Mutating a nanobody against 7,8-dihydroneopterin aldolase

The target was 7,8-dihydroneopterin aldolase from Bacteroidota.

Target sequence: MNGRIALEGLEFHAYHGVYPHERESGNFFEIDIAVETDFTQGAAHDDLRGTVNYETLFKIVKDEMEKPSKLLETVAEKIVSDVLEMLPPVAIVELKISKLNPPIGGKCKKATILLTRRR

Starting nanobody, numbered sequentially: QVQLQESGGGLVQPGGSLRLSCAASGLTFTDGIMSWYRQAPGKERELVATTLVSSGLTQYADSVKGRFTISRDNAKNTVSLQMNSLKPEDTAVYYCNLVGPGYRDYYSYWGQGTQVTVSS

In silico complex, binder last:
Amino acid sequence: MNGRIALEGLEFHAYHGVYPHERESGNFFEIDIAVETDFTQGAAHDDLRGTVNYETLFKIVKDEMEKPSKLLETVAEKIVSDVLEMLPPVAIVELKISKLNPPIGGKCKKATILLTRRR
Amino acid sequence: QVQLQESGGGLVQPGGSLRLSCAASGLTFTDGIMSWYRQAPGKERELVATTLVSSGLTQYADSVKGRFTISRDNAKNTVSLQMNSLKPEDTAVYYCNLVGPGYRDYYSYWGQGTQVTVSS
């Protein structure tokens, strides 16, 4: 039986975007990420090695957010791929990445990419 | 015309404090991002502190977390940077940046910069 480990409401300032002004001055982003894994052994033995360390999950997200890409889809794909490669116990990763106040020609609170990947 | 004017820079001893201020005129800023950047001689410009106007979300460079605080005063259309426990490596020209979501045109404005020097 798999459990779910999530980081919700991660906040970043980063330089992702198609427009030059986005890459010069940046935007704010909000990220939710969840992984499904069997952490029975970690819980049974009170041992971090038997589960997914959410500090490691955060580090993966942070590292990719520090590398500007034009498309949010590209950022999302990189994060999901890194999670699956670097955290073998993860069976499913779910990612929600939002650009706040996106430059779309009208007032909009968020532009959002949702990506779910099964191993 | 939109203008940004920084103030509050100067010479200070290590461990001291300064408060930078950036006043915007020609634009009432209700959405978007207000930021402080800095550039030391021979280095690339780096983000120091930033805030999303609508929500008050903030982010800080790791090198200044716990020492610097960004804040804004909507009534005065200003953004400030309180800098405590200053170190020689904080020496730089500090720039204010305002970025708005402009419904027809994107806008990004920069101040001319204010010098901060931390020296014993």

All structures and mutation effects described here were computed predictions, not measurements.

Mutant 1 combined D31Q, T58N and Y103F. The binder's D31 had formed a salt bridge with target K107, Y103 had rested against target G106 and K107, and T58 had grazed target F28. The predicted outcome for target engagement was a loss. No reliable pose emerged, though removing the charge pair may have contributed.

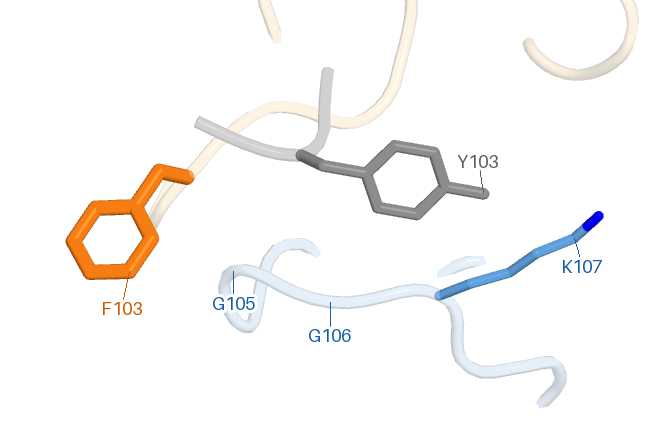
Y103F overlaid on the earlier pose, with the old side chain gray, the new one orange and target G105, G106 and K107 blue. The close-ups each come from a single predicted structure, whose polar contacts are dashed; the text counts only contacts that most of the models share.

Mutant 2 brought I33L to CDR1, and G100A and Y106R to CDR3. I33 had touched target N27 and F28, Y106 target H21, and G100 nothing consistently. The mutations boosted predicted affinity and became the running best. L33 met target H13 and F28, while R106 hydrogen-bonded to target Y19, H21 and the P103 backbone. Arginine's reach and hydrogen-bond donors may have helped, but its effect was not isolated.

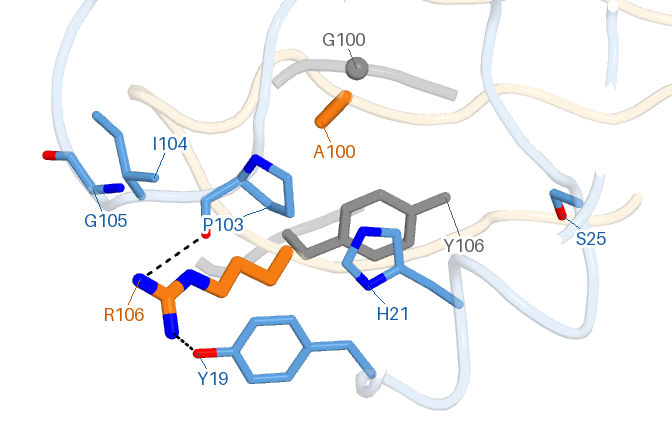
Y106R and G100A near target Y19, H21 and P103.

Mutant 3 tried G102S, Y107F and S108F in CDR3. S108 had touched target H21 and hydrogen-bonded to target S25; the other two made only glancing contacts. At a quick pass, the trio seemed to hurt predicted binding badly. There was no dependable pose, but phenylalanine cannot replace serine's side-chain hydrogen bond.

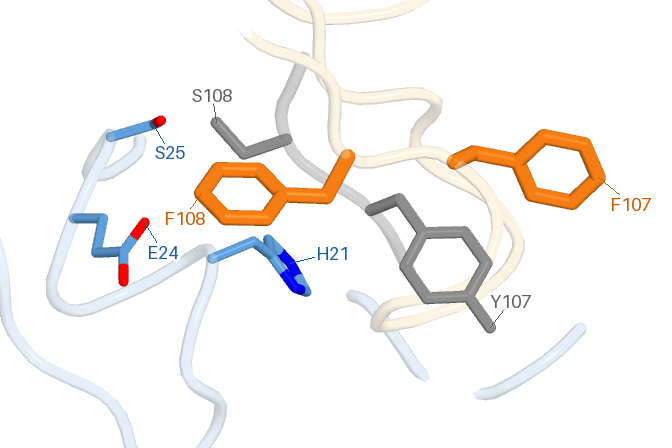
S108F and Y107F near target H21, E24 and S25.

Mutant 4 paired V99T with R106L. V99 had skimmed target H21 and S25, while R106 had engaged target Y19, H21 and P103. The computed outcome was an improvement, giving a new running best. L106 kept the backbone hydrogen bond to target H21 and lay against target H21, E22 and P103. Binder G102 gained a backbone bond to target I104, so the loop may have settled more snugly.

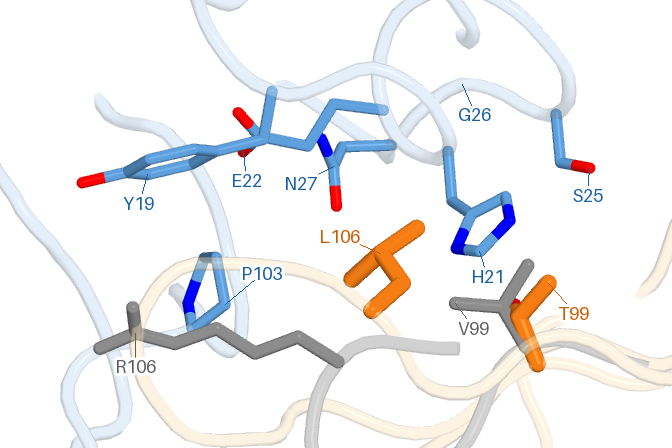
R106L and V99T near target H21, E22, S25 and P103.

Mutant 5 introduced S54D and L106R. S54, in CDR2, had grazed target N101, and L106 had contacted target H21, E22 and P103. The mutations severely compromised predicted affinity, leaving no trustworthy pose. Arginine had been accommodated at 106 before, so the cause may have been the new aspartate or arginine's changed surroundings, including binder T99.

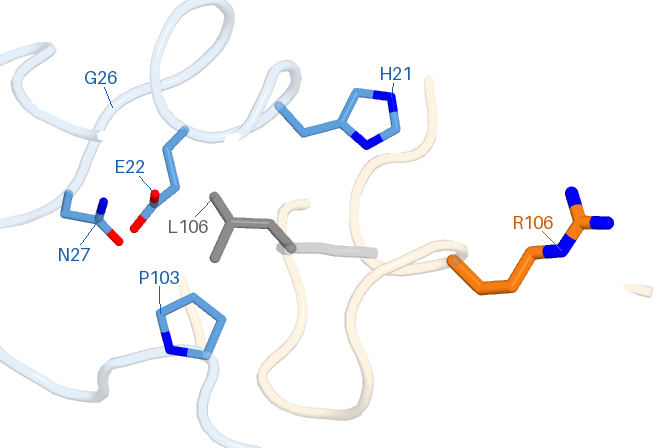
L106R overlaid on the earlier pose, near target H21, E22 and P103.

Mutant 6 carried T99V, P101D and L106R. T99 had brushed target S25, P101 had leaned on target N101, and L106 on target H21, E22 and P103. In the prediction, these seemed to help binding, and they became the running best. V99 and R106 both met target H21, R106 bonded to the target N101 backbone, and binder S108 gained a bond to target E24. Only P101D separated this design from mutant 2, so it earned the credit for the gain over that design. D101 had no stable target contact; perhaps replacing rigid proline let CDR3 rearrange.

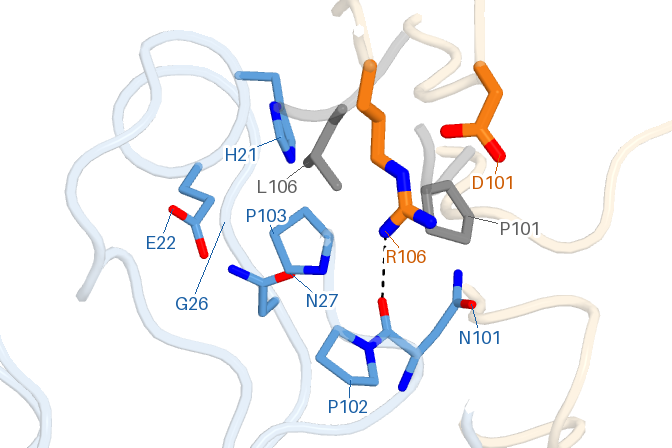
L106R and P101D near target H21, N101 and P103.

Mutant 7 combined L33K, T50Q and S108P. L33 and T50 had both pressed against target F28, and S108 had hydrogen-bonded to target E24 and S25. The predicted outcome for engagement was a large loss, with no reliable pose. A charge beside the aromatic ring, or proline in place of a bonding serine, could have been responsible.

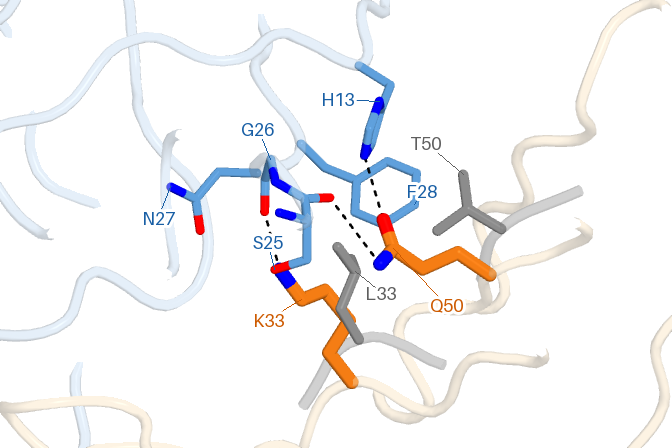
L33K and T50Q near target H13, S25 and F28.

Mutant 8 paired D31S with R106Y. D31 had by now only skimmed target N101 and K107, whereas R106 had engaged target H21, N101 and P103. The mutations sharply reduced expected affinity. No convincing pose was found, but tyrosine may have been unable to reproduce arginine's bond to the target backbone.

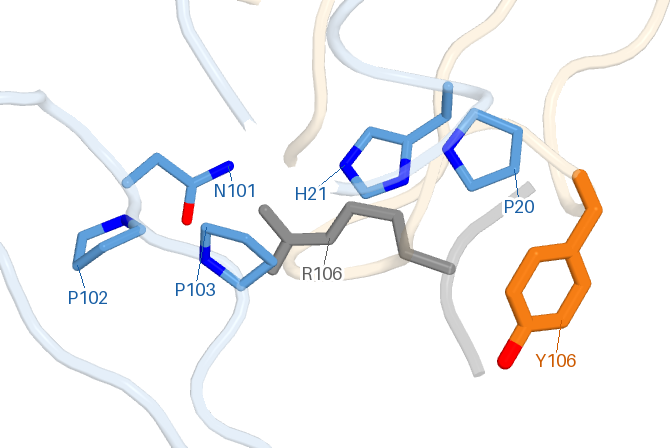
R106Y overlaid on the earlier pose, near target H21, N101 and P103.

Mutant 9 tried T51W, Q59F and N97H. T51 had grazed target F28, Q59 had hydrogen-bonded to the target H13 backbone, and N97 to target S25. On a quick look, modelled binding seemed to suffer greatly. H97 kept its bond, but F59 only lay against target H13 and F28, and W51 found no consistent partner. The pose shifted, possibly from the added bulk, breaking the bonds from binder Y37 and R106 to target Y15 and H21, respectively.

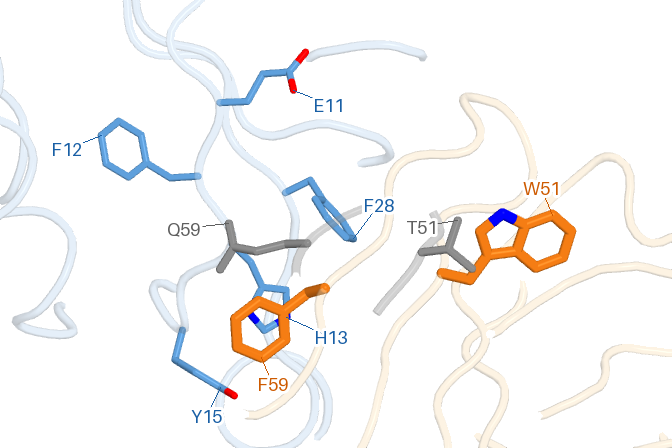
Q59F and T51W near target H13, Y15 and F28.

Mutant 10 introduced G32L and S54D, where both old residues had just brushed target N101. The predicted outcome was essentially no change, so the running best stayed. L32 made no lasting contact and D54 still grazed target N101, suggesting that these peripheral positions had room for change.

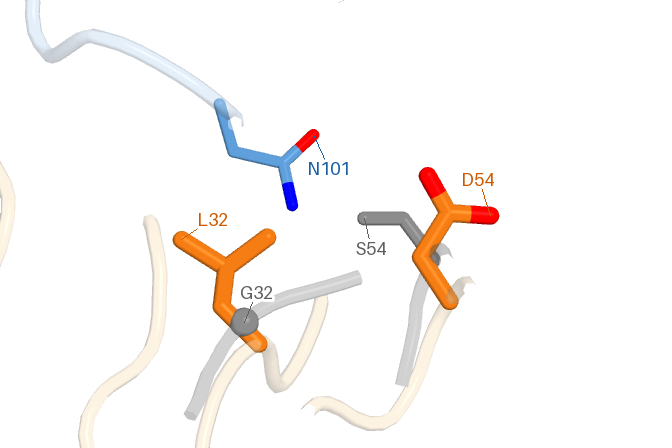
S54D and G32L near target N101.

Mutant 11 paired L33H with S108Y. L33 had rested on target S25 and F28, and S108 had bonded to target E24 and S25. The mutations heavily compromised computed affinity. H33 gained hydrogen bonds to target H13 and the S25 backbone, but Y108 lost both of serine's, and binder L52 and L57 shed contacts. The new bonds apparently could not repay those losses.

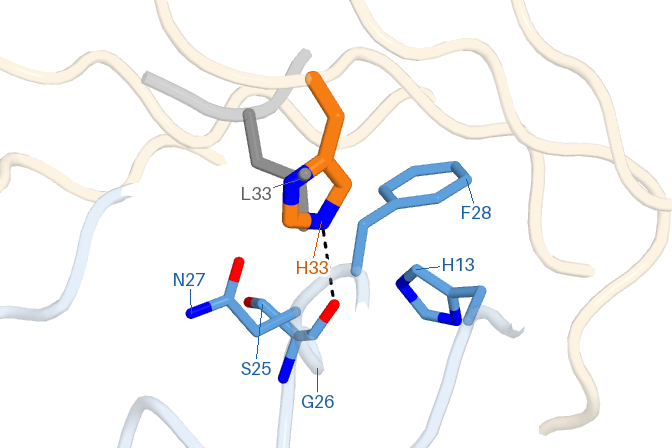
L33H near target H13, S25 and F28.

Mutant 12 carried D31N, L33F and N97Y. D31 had skimmed target N101 and K107, L33 had touched target S25 and F28, and N97 had bonded to target S25. The quick read from the prediction was much weaker binding. F33 added contact with target G26, but Y97 lost the hydrogen bond, and binder Q59 moved its bond from target H13 to E11. The two rings may have crowded target S25.

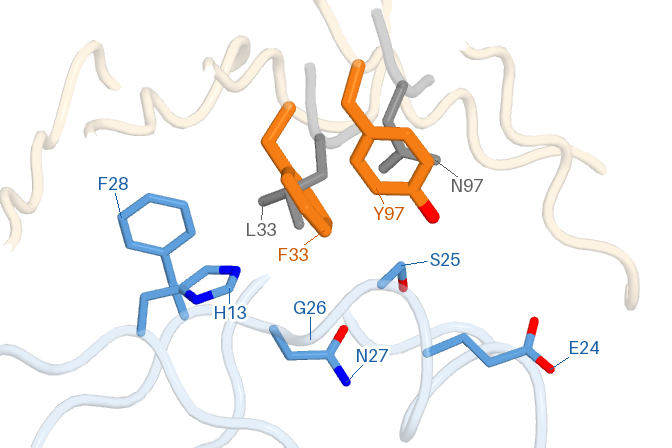
L33F and N97Y near target S25, G26 and F28.

Mutant 13 combined L33I, L57R and R106Y. Both leucines had lain against target F28, L57 also against target E11, and R106 had engaged target H21, N101 and P103. The modelled outcome was a steep loss, without a dependable pose. Any attraction between R57 and target E11 was apparently insufficient, and R106Y was a suspect shared with mutant 8.

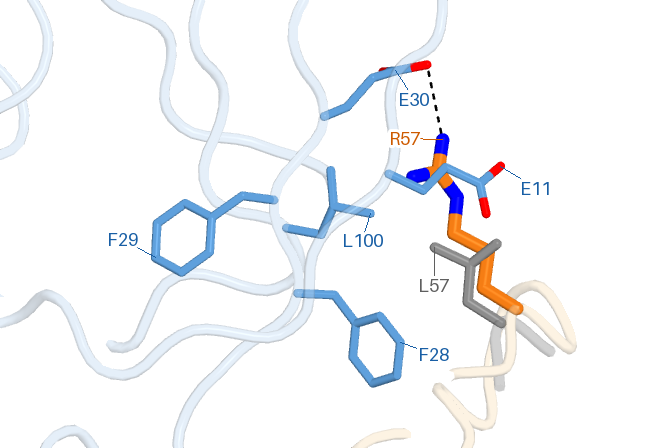
L57R near target E11, F28 and E30.

Mutant 14 tried L33P, L57I and S108D. The leucines had contacted target F28, and S108 had bonded to target E24 and S25. The mutations greatly weakened predicted affinity, and no credible pose remained. Aspartate may have repelled target E24, while proline could have distorted CDR1.

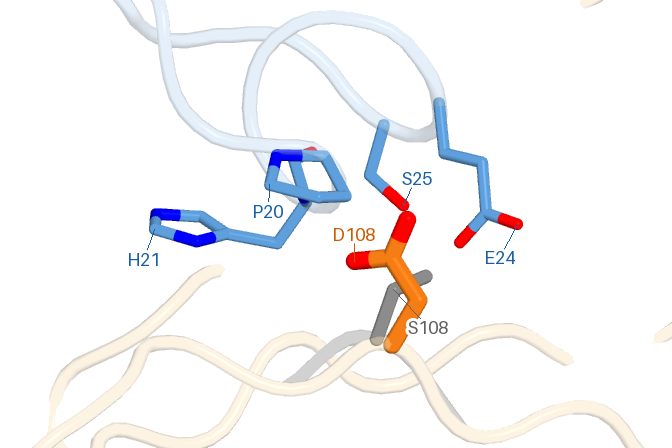
S108D overlaid on the earlier pose, near target H21, E24 and S25.

Mutant 15 paired L52A with S54D in CDR2. L52 had nestled against target F28, L100 and N101, and S54 had grazed the last of these. At a glance, the pair seemed very harmful to predicted binding, and the pose was uncertain. Since mutant 10 had tolerated S54D, losing leucine's hydrophobic bulk was the likelier cause.

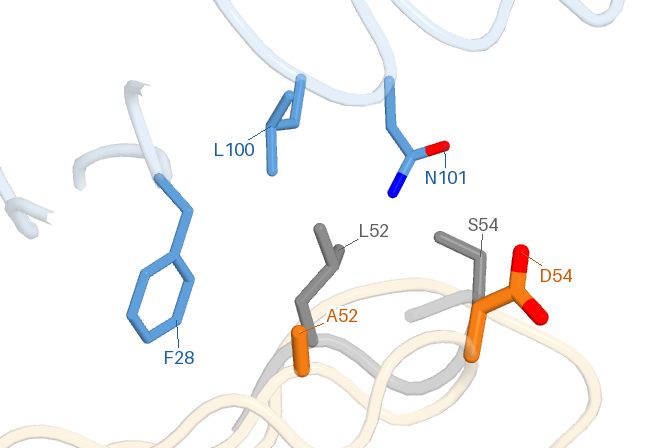
L52A and S54D near target F28, L100 and N101.

Mutant 16 introduced D31Q, V99L and Y107S. V99 had sat against target H21, which Y107 had brushed, and D31 had skimmed target N101 and K107. The predicted outcome for engagement was a large loss. No reliable pose emerged, and these modest contacts did not explain the size of the drop.

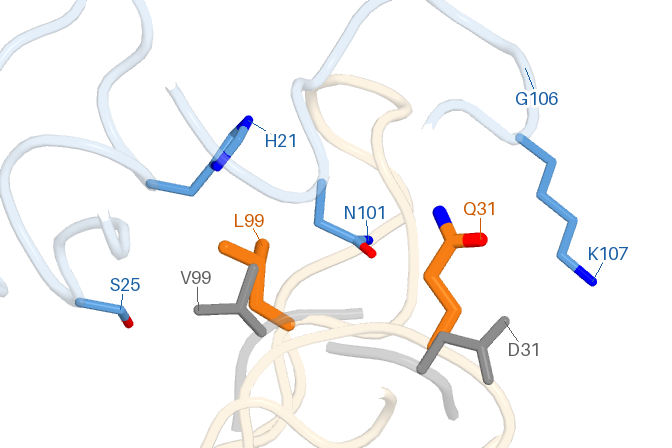
D31Q and V99L near target H21, S25, N101 and K107.

The overall best was mutant 6, carrying I33L, G100A, P101D and Y106R. It was predicted to bind far better than the starting nanobody, with moderate confidence in its modelled interface.

Final sequence: QVQLQESGGGLVQPGGSLRLSCAASGLTFTDGLMSWYRQAPGKERELVATTLVSSGLTQYADSVKGRFTISRDNAKNTVSLQMNSLKPEDTAVYYCNLVADGYRDRYSYWGQGTQVTVSS

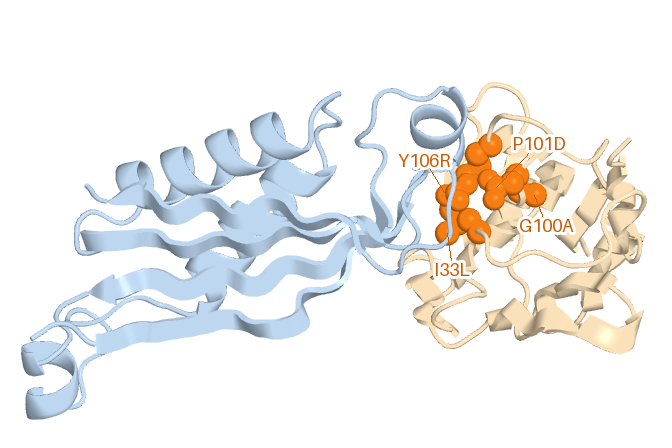
The whole final complex, with the target pale blue, the binder pale orange and side chains that differ from the start as orange spheres.

The predictions favored a largely hydrophobic patch around target F28 and H13: binder leucines at 33, 47, 52 and 57, a small T50, and Q59 bonding to the target backbone. Beside it, they favored binder Y37 bonding to target Y15, and compact, neutral hydrogen-bonders, N97 and S108, facing target E24 and S25.

Around target H21 and P103, the preferred binder combination was V99 and R106, with aspartate rather than proline at 101, although L106 also did well alongside T99. The changes to avoid, each seen only in combination, were rings or charge at 33, shrinking L52, charge at 57, aromatic rings at 59 or 97, returning to tyrosine at 106, and bulk, proline or negative charge at 108.